User: The target is a flavin reductase like domain-containing protein from Actinomycetes, possibly just one domain of it: MNTAPEPGAMIHTDHPFATPEGDRDPARRLRGRLTAPVTVWTSGKTGLTVSSMMVAAGEPASVCALLDPDSDLAETLGDNGRAVINILRWPHRTLADVFAGLHPSPGGMFRTGDWTDGPIGPILADAAGTALVTVTDRRPLGWSDLITATIDEVTLPEGAGDLLAYTRGRYRNLGQ

The starting design is a 75-residue minibinder: GVFARFLRNARALLDEESYESVLALVNNFLDKEPTTLAEARKFLVKVERKVARYKRPKLMEHFQEFKAAVEELYQ

Predicted starting complex, target first:
Amino acid sequence: MNTAPEPGAMIHTDHPFATPEGDRDPARRLRGRLTAPVTVWTSGKTGLTVSSMMVAAGEPASVCALLDPDSDLAETLGDNGRAVINILRWPHRTLADVFAGLHPSPGGMFRTGDWTDGPIGPILADAAGTALVTVTDRRPLGWSDLITATIDEVTLPEGAGDLLAYTRGRYRNLGQ
Amino acid sequence: GVFARFLRNARALLDEESYESVLALVNNFLDKEPTTLAEARKFLVKVERKVARYKRPKLMEHFQEFKAAVEELYQ
């Protein structure tokens, strides 16, 4: 068995992405400059890498995120579904690529990662943290759906300091 | 192949995030392995909708060639 490409290798080693000279989207370039935490949301038998999540304090506390409306996860969630949010760590770079759909996964995406079955969806056993959420609002925003969800439960294991981030097309290790 | 050609053409015309969105749909299609033309067309509709948002006539031309070639596989 030969080595698979390193996580993120497609971004680094192929031809540079060509944006036509007169057609560069400033908003997408702006988003590329935002450092984002990397998560995987799961529900039922689907999952999706999400790097747009925000947490809002309140009673109840909530999250919001931009999801691709064409994804299996978005279809499974509908307007009022539940999801597990799995916060990723540096070793999870390959998992993040798989759940972003950057590689075919003919045996299923959950073959990558250490997943435990749960009533809402798979839970990543070595995640930096997990949250159970319930969708309360879903509306179009740009090319995405803006999902708002209440936080039902949070689990934060000790010692998970090597958080995975994404900026300018590259993964970053936020650990020590 | 038909899928690789479409992806190469899309990569040449789109920024990285847009290309990755198209790639994710195509990989989902490949993972689902639809066995009938009707099932394949459901996925092709999703790809067409995504491609259309970018308003690039050349990309839409490549998609239509891709769609025709994919549909031919189910003849």

How does it sit?

Advisor: The structures and binding effects here, however plausible, are computed rather than measured. Binder helix 2 lies along the target loop from Gly101 to Ser105, while basic residues on helix 3 pair with target Asp68, Asp70 and Glu75.

User: Binder Arg49 and Arg53, on helix 3, both form salt bridges with target Asp70, and Arg53 also meets target Trp143. Does Arg49Gln/Arg53Val cost us any binding?

Advisor: Yes, predicted binding falls sharply, and no reliable pose emerges. Removing two positive charges beside an acidic patch is the likely cause.

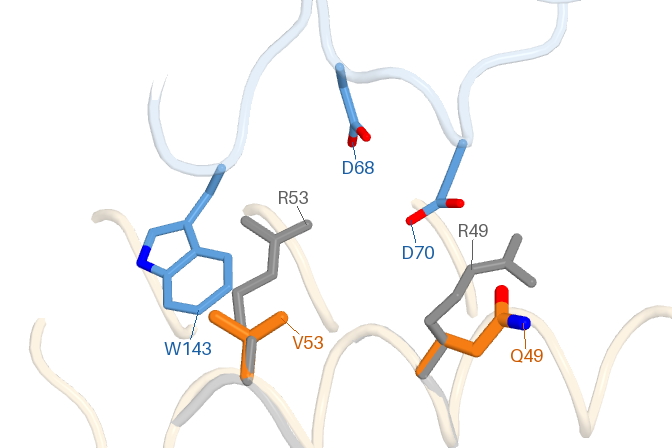
Arg49Gln/Arg53Val laid onto the earlier pose, with old side chains gray, new ones orange, and target Asp68, Asp70 and Trp143 blue. Throughout, dashed lines are the polar contacts of just the one model drawn; the text counts only contacts that most of the models share.

User: Leu13 on binder helix 1 has no stable contact, and Ala24 on helix 2 touches target Gly101. What happens to binding with Leu13Lys/Ala24Leu?

Advisor: It likely goes down. Leu24 reaches target Leu48, Ala100 and Gly101, but the binder shifts and its Asn27 leaves target Pro104. Leucine may be too bulky here, though Lys13, also without a partner, could contribute.

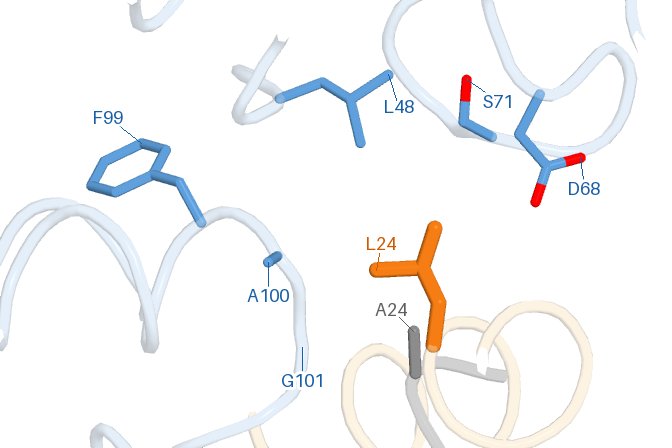
Ala24Leu near target Leu48, Ala100 and Gly101.

User: Binder loop residue Leu14 has no lasting contact, Ala24 meets target Gly101, and Lys50 bridges target Asp68 and Asp70. Tell me whether Leu14Gly/Ala24Ser/Lys50Arg gains or loses affinity.

Advisor: It gains predicted affinity and becomes the best design so far. Ser24 and Arg50 keep those partners, while a shifted pose pairs binder Glu17 with target Arg28 and links the backbones of binder Asp31 and target Gly107. Arginine's broad charged tip may span two aspartates better, but no replacement is isolated.

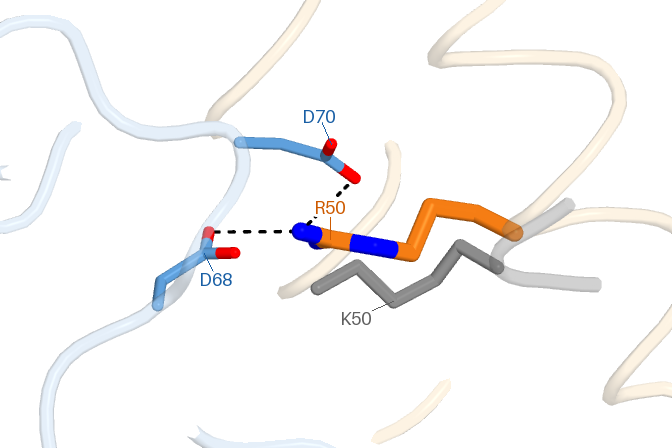
Lys50Arg with target Asp68 and Asp70.

User: On helix 2, Glu20 touches target Leu102, Asp31 hydrogen-bonds to the backbone of target Ser105, Gly107 and Gly108, and Lys32 pairs with target Asp72. Is Glu20Tyr/Asp31Val/Lys32Arg a help, a hindrance or neither?

Advisor: A predicted hindrance. Tyr20 adds target His15 and Arg32 keeps the salt bridge, but Val31 rests against the loop without hydrogen bonds. Their loss plausibly explains the decline.

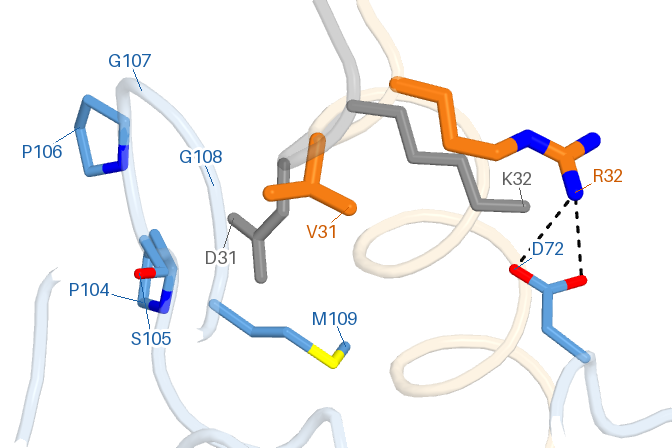
Asp31Val/Lys32Arg beside target Asp72 and Pro104 through Met109.

User: Glu17 on helix 2 pairs with target Arg28 and Arg31, and binder loop residue Glu33 grazes target Pro106 and Gly107. Does Glu17Arg/Glu33Ala cost us anything?

Advisor: Yes, a great deal of modelled binding. Ala33 has no stable contact, and Arg17 puts a positive charge near both target arginines, probably turning attraction into repulsion.

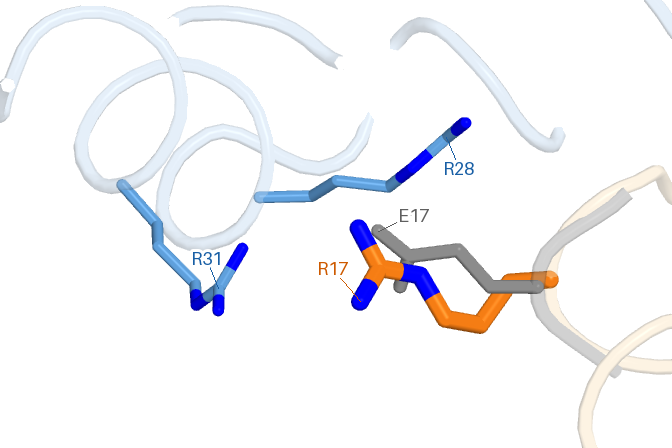
Glu17Arg with target Arg28 and Arg31.

User: Ser18 on helix 2 brushes target Arg28, and binder Arg53 leans on target Trp143. What happens with Ser18Glu/Arg53Asn?

Advisor: Binding is expected to drop. Glu18 finds no partner, while Asn53 still meets the tryptophan in a shifted pose. The contacts do not clearly explain the loss.

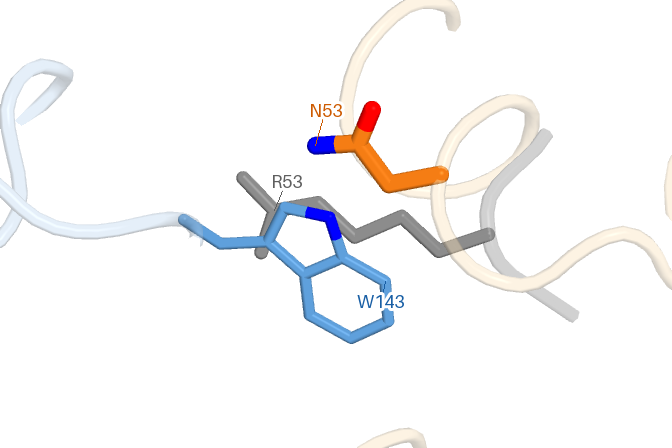
Arg53Asn beside target Trp143.

User: Neither Glu16 nor Val22, on helix 2, touches the target consistently. Does Glu16Arg/Val22Ile gain or lose affinity?

Advisor: It gains computed affinity, making this candidate the best design so far. Arg16 lies against target Phe17 and hydrogen-bonds to the backbone of target Gly169, and binder Arg11 and Tyr19 also reach that phenylalanine. This added patch probably helps, although Ile22 could act from within the binder.

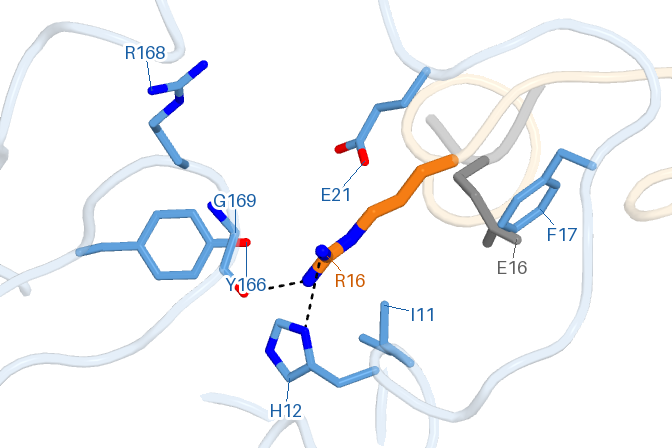
Glu16Arg among target Phe17, Tyr166 and Gly169.

User: On helix 2, Glu17 pairs with target Arg28, Leu25 skims target Asp70, and Asn27 hydrogen-bonds to the backbone of target Gly101. What is your verdict on Glu17Tyr/Leu25Asn/Asn27Tyr?

Advisor: A major hindrance in the prediction, with no dependable pose. Tyrosine may not fit where asparagine makes its short polar link, but the other two replacements could also be responsible.

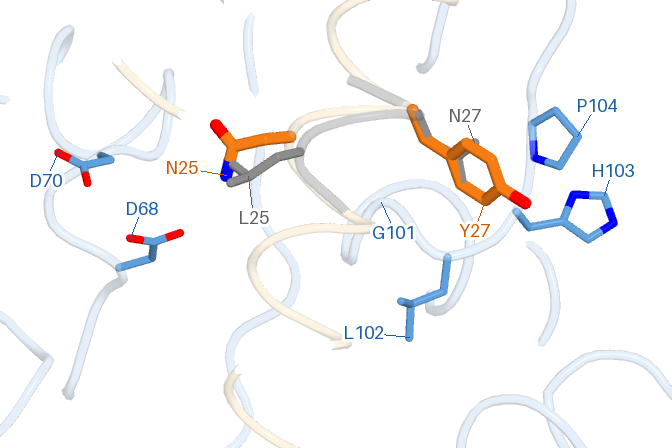
Leu25Asn/Asn27Tyr near target Asp70, Gly101 and Pro104.

User: Binder Arg50 bridges target Asp68 and Asp70, and Arg53 rests on target Trp143. Does Arg50Asn/Arg53Tyr cost us binding?

Advisor: Yes, the predicted loss is large, and the binder's placement becomes uncertain. The acidic patch probably needs the positive charge this candidate removes.

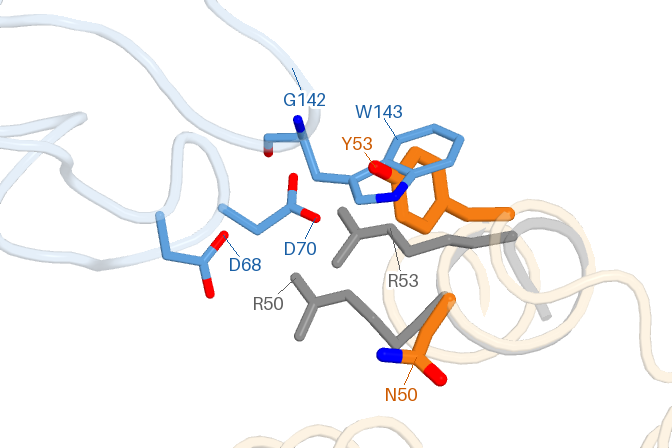
Arg50Asn/Arg53Tyr laid onto the earlier pose, with target Asp68, Asp70 and Trp143.

User: Leu23 on helix 2 sits against target Leu102, and Tyr54 on helix 3 just reaches target Arg28. What happens with Leu23Arg/Tyr54Lys?

Advisor: Binding likely falls steeply. Arg23 only grazes target Gly101 and Leu102, and Lys54 brushes target Trp143. The binder moves, so target Arg28 loses its salt bridges and faces binder Arg16. Putting charge into a hydrophobic contact may trigger this.

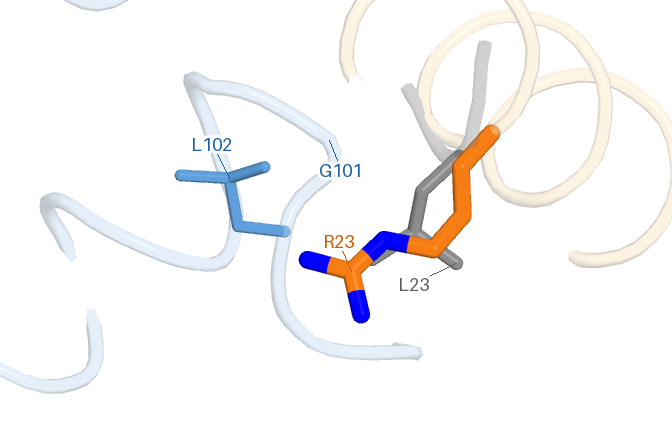
Leu23Arg beside target Gly101 and Leu102.

User: Binder Asn27 bonds to target Gly101, Asn28 lightly touches that glycine, and Arg53 meets target Trp143. Tell me whether Asn27Tyr/Asn28Ser/Arg53Val gains or loses affinity.

Advisor: It loses much of its predicted affinity and has no trustworthy pose. Tyr27 and Val53 each appear in an earlier weak candidate, so both are suspects.

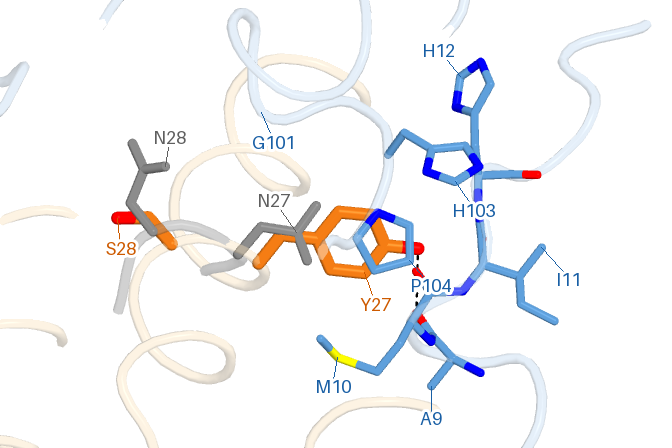
Asn27Tyr/Asn28Ser with target Ile11, Gly101, His103 and Pro104.

User: Arg11 on helix 1 touches target His15 and Phe17, while binder Glu20 and Ser24 meet target Leu102 and Gly101. Does Arg11Leu/Glu20Gln/Ser24Ala help or hinder?

Advisor: Neither, by the predictions, so it is not carried forward. Leu11 keeps target Phe17, and Gln20 and Ala24 keep their partners. These contacts seem to depend little on the charges or the hydroxyl.

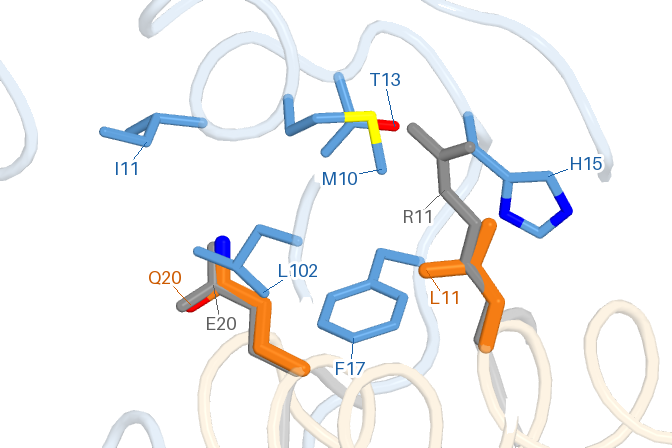
Arg11Leu/Glu20Gln near target His15, Phe17 and Leu102.

User: Binder Asp15, in a loop, and Glu17 both pair with target Arg28, while Arg16 contacts target Phe17 and Gly169. Does Asp15Glu/Arg16Glu/Glu17Phe cost us anything?

Advisor: No, modelled binding roughly holds, though the best design so far stays. Both new glutamates skim target Gly22, and the new phenylalanine has no regular partner. In the shifted pose, binder Lys46 pairs with target Asp72 and binder Arg53 bonds to the backbone of target Trp143, perhaps compensating.

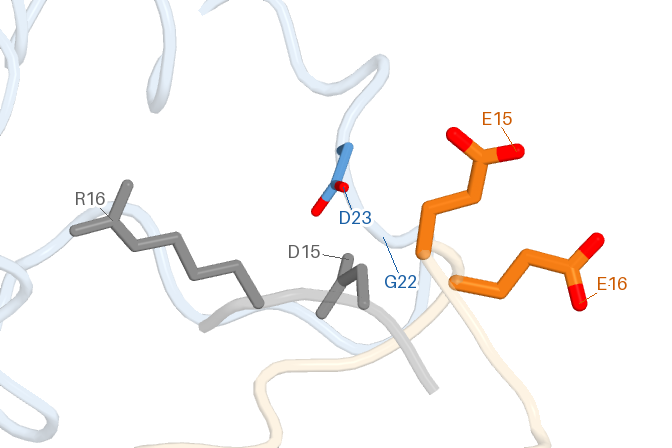
Asp15Glu/Arg16Glu with the old binder laid onto the new pose, near target Gly22 and Asp23.

User: With binder Arg16 on target Phe17 and Gly169, and binder Arg50 bridging target Asp68 and Asp70, what happens in Arg16Met/Arg50Asn?

Advisor: Binding likely goes far down. Met16 moves against target Arg28, and Asn50 offers target Asp70 a hydrogen bond in place of the salt bridges. Since the previous candidate tolerates losing Arg16, position 50 is the likelier cause.

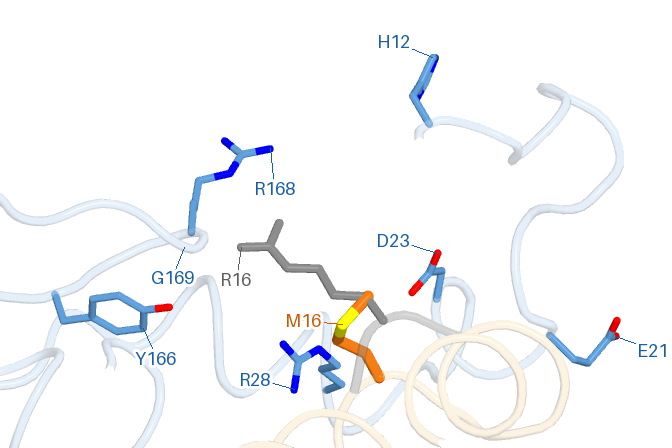
Arg16Met with target Arg28, Tyr166 and Gly169.

User: On helix 2, Tyr19 touches target Phe17, and Asn27 bonds to the backbone of target Gly101. Does Tyr19Met/Asn27Gln gain or lose affinity?

Advisor: It is predicted to lose heavily. Met19 meets target Ile11 instead. Gln27 stays against the loop without the hydrogen bond, and binder Asp31 lets go of target Pro104 and Ser105. One extra methylene may misplace the amide, though Met19 may share the blame.

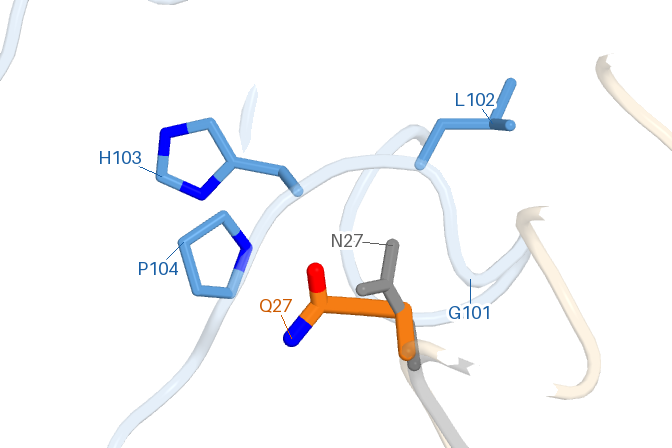
Asn27Gln along target Gly101 through Pro104.

User: Binder Arg11 lies on target His15 and Phe17, and binder Glu20 on target Leu102. Your verdict on Arg11Gln/Glu20Ile?

Advisor: Neither help nor hindrance is predicted, and it is not kept. Gln11 disengages, Ile20 only brushes target Leu102, and binder Leu23 leaves it. New links from binder Asp31 to target Gly108 and binder Lys46 to target Asp72 may offset this.

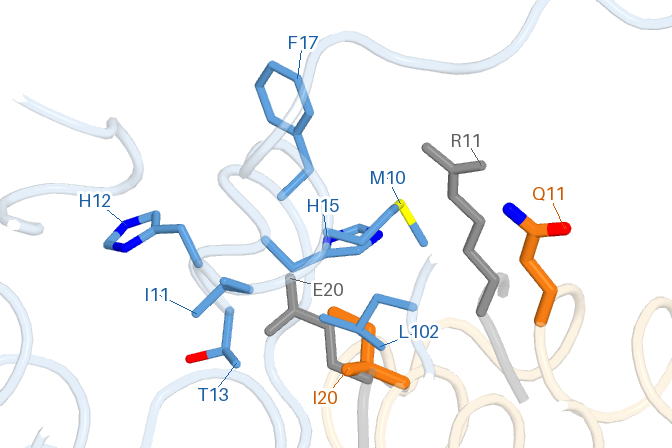
Arg11Gln/Glu20Ile near target His15, Phe17 and Leu102.

User: Binder Arg11 has those same partners, and Glu71 on helix 4 has no stable contact. Does Arg11Ala/Glu71Leu cost us binding?

Advisor: No, predicted binding improves, and both replacements are kept. Ala11 retains target Phe17, while Leu71 stays off the interface. The contacts do not explain the gain, although both new residues generally favor helices.

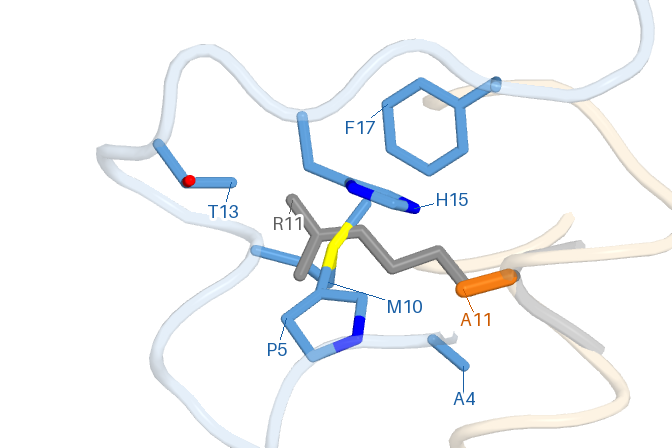
Arg11Ala with target Met10, His15 and Phe17.

User: Which design is best overall?

Advisor: That candidate, which is predicted to bind far better than the start, with a confidently modelled interface. It carries Arg11Ala/Leu14Gly/Glu16Arg/Val22Ile/Ala24Ser/Lys50Arg/Glu71Leu.

Its sequence is: GVFARFLRNAAALGDRESYESILSLVNNFLDKEPTTLAEARKFLVKVERRVARYKRPKLMEHFQEFKAAVLELYQ

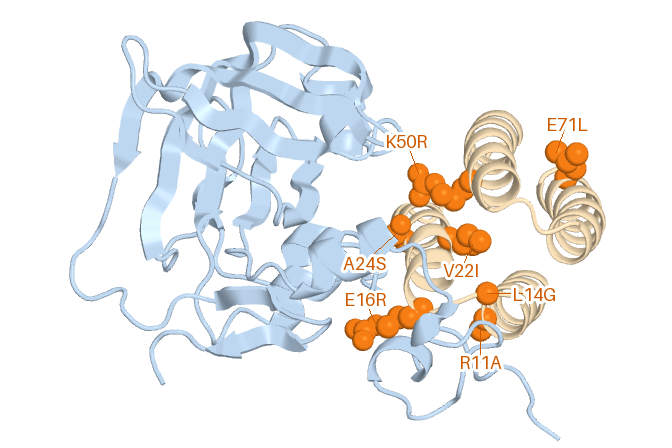
The final complex, with the target pale blue, the binder pale orange, and side chains that differ from the start as orange spheres.

User: What does this target want from a binder?

Advisor: The predictions favor a basic helix 3, with Lys42, Lys46, Arg49 and especially Arg50 facing target Asp68, Asp70 and Glu75, and Arg53 against target Trp143. On helix 2, they favor short polar Asn27 and Asp31 bonding to the target's loop backbone, a small residue at 24, and hydrophobic Leu23 beside target Leu102. Binder Arg16 and Tyr19 on target Phe17, and binder Glu17 on target Arg28, add contacts that another pose can apparently replace. Binder positions 11 and 20 look tolerant.

Because the replacements come in groups, these individual roles are inferences. The predictions argue against stripping positive charge from helix 3, putting arginine at 17 or 23, enlarging 24 or 27, or making 31 hydrophobic.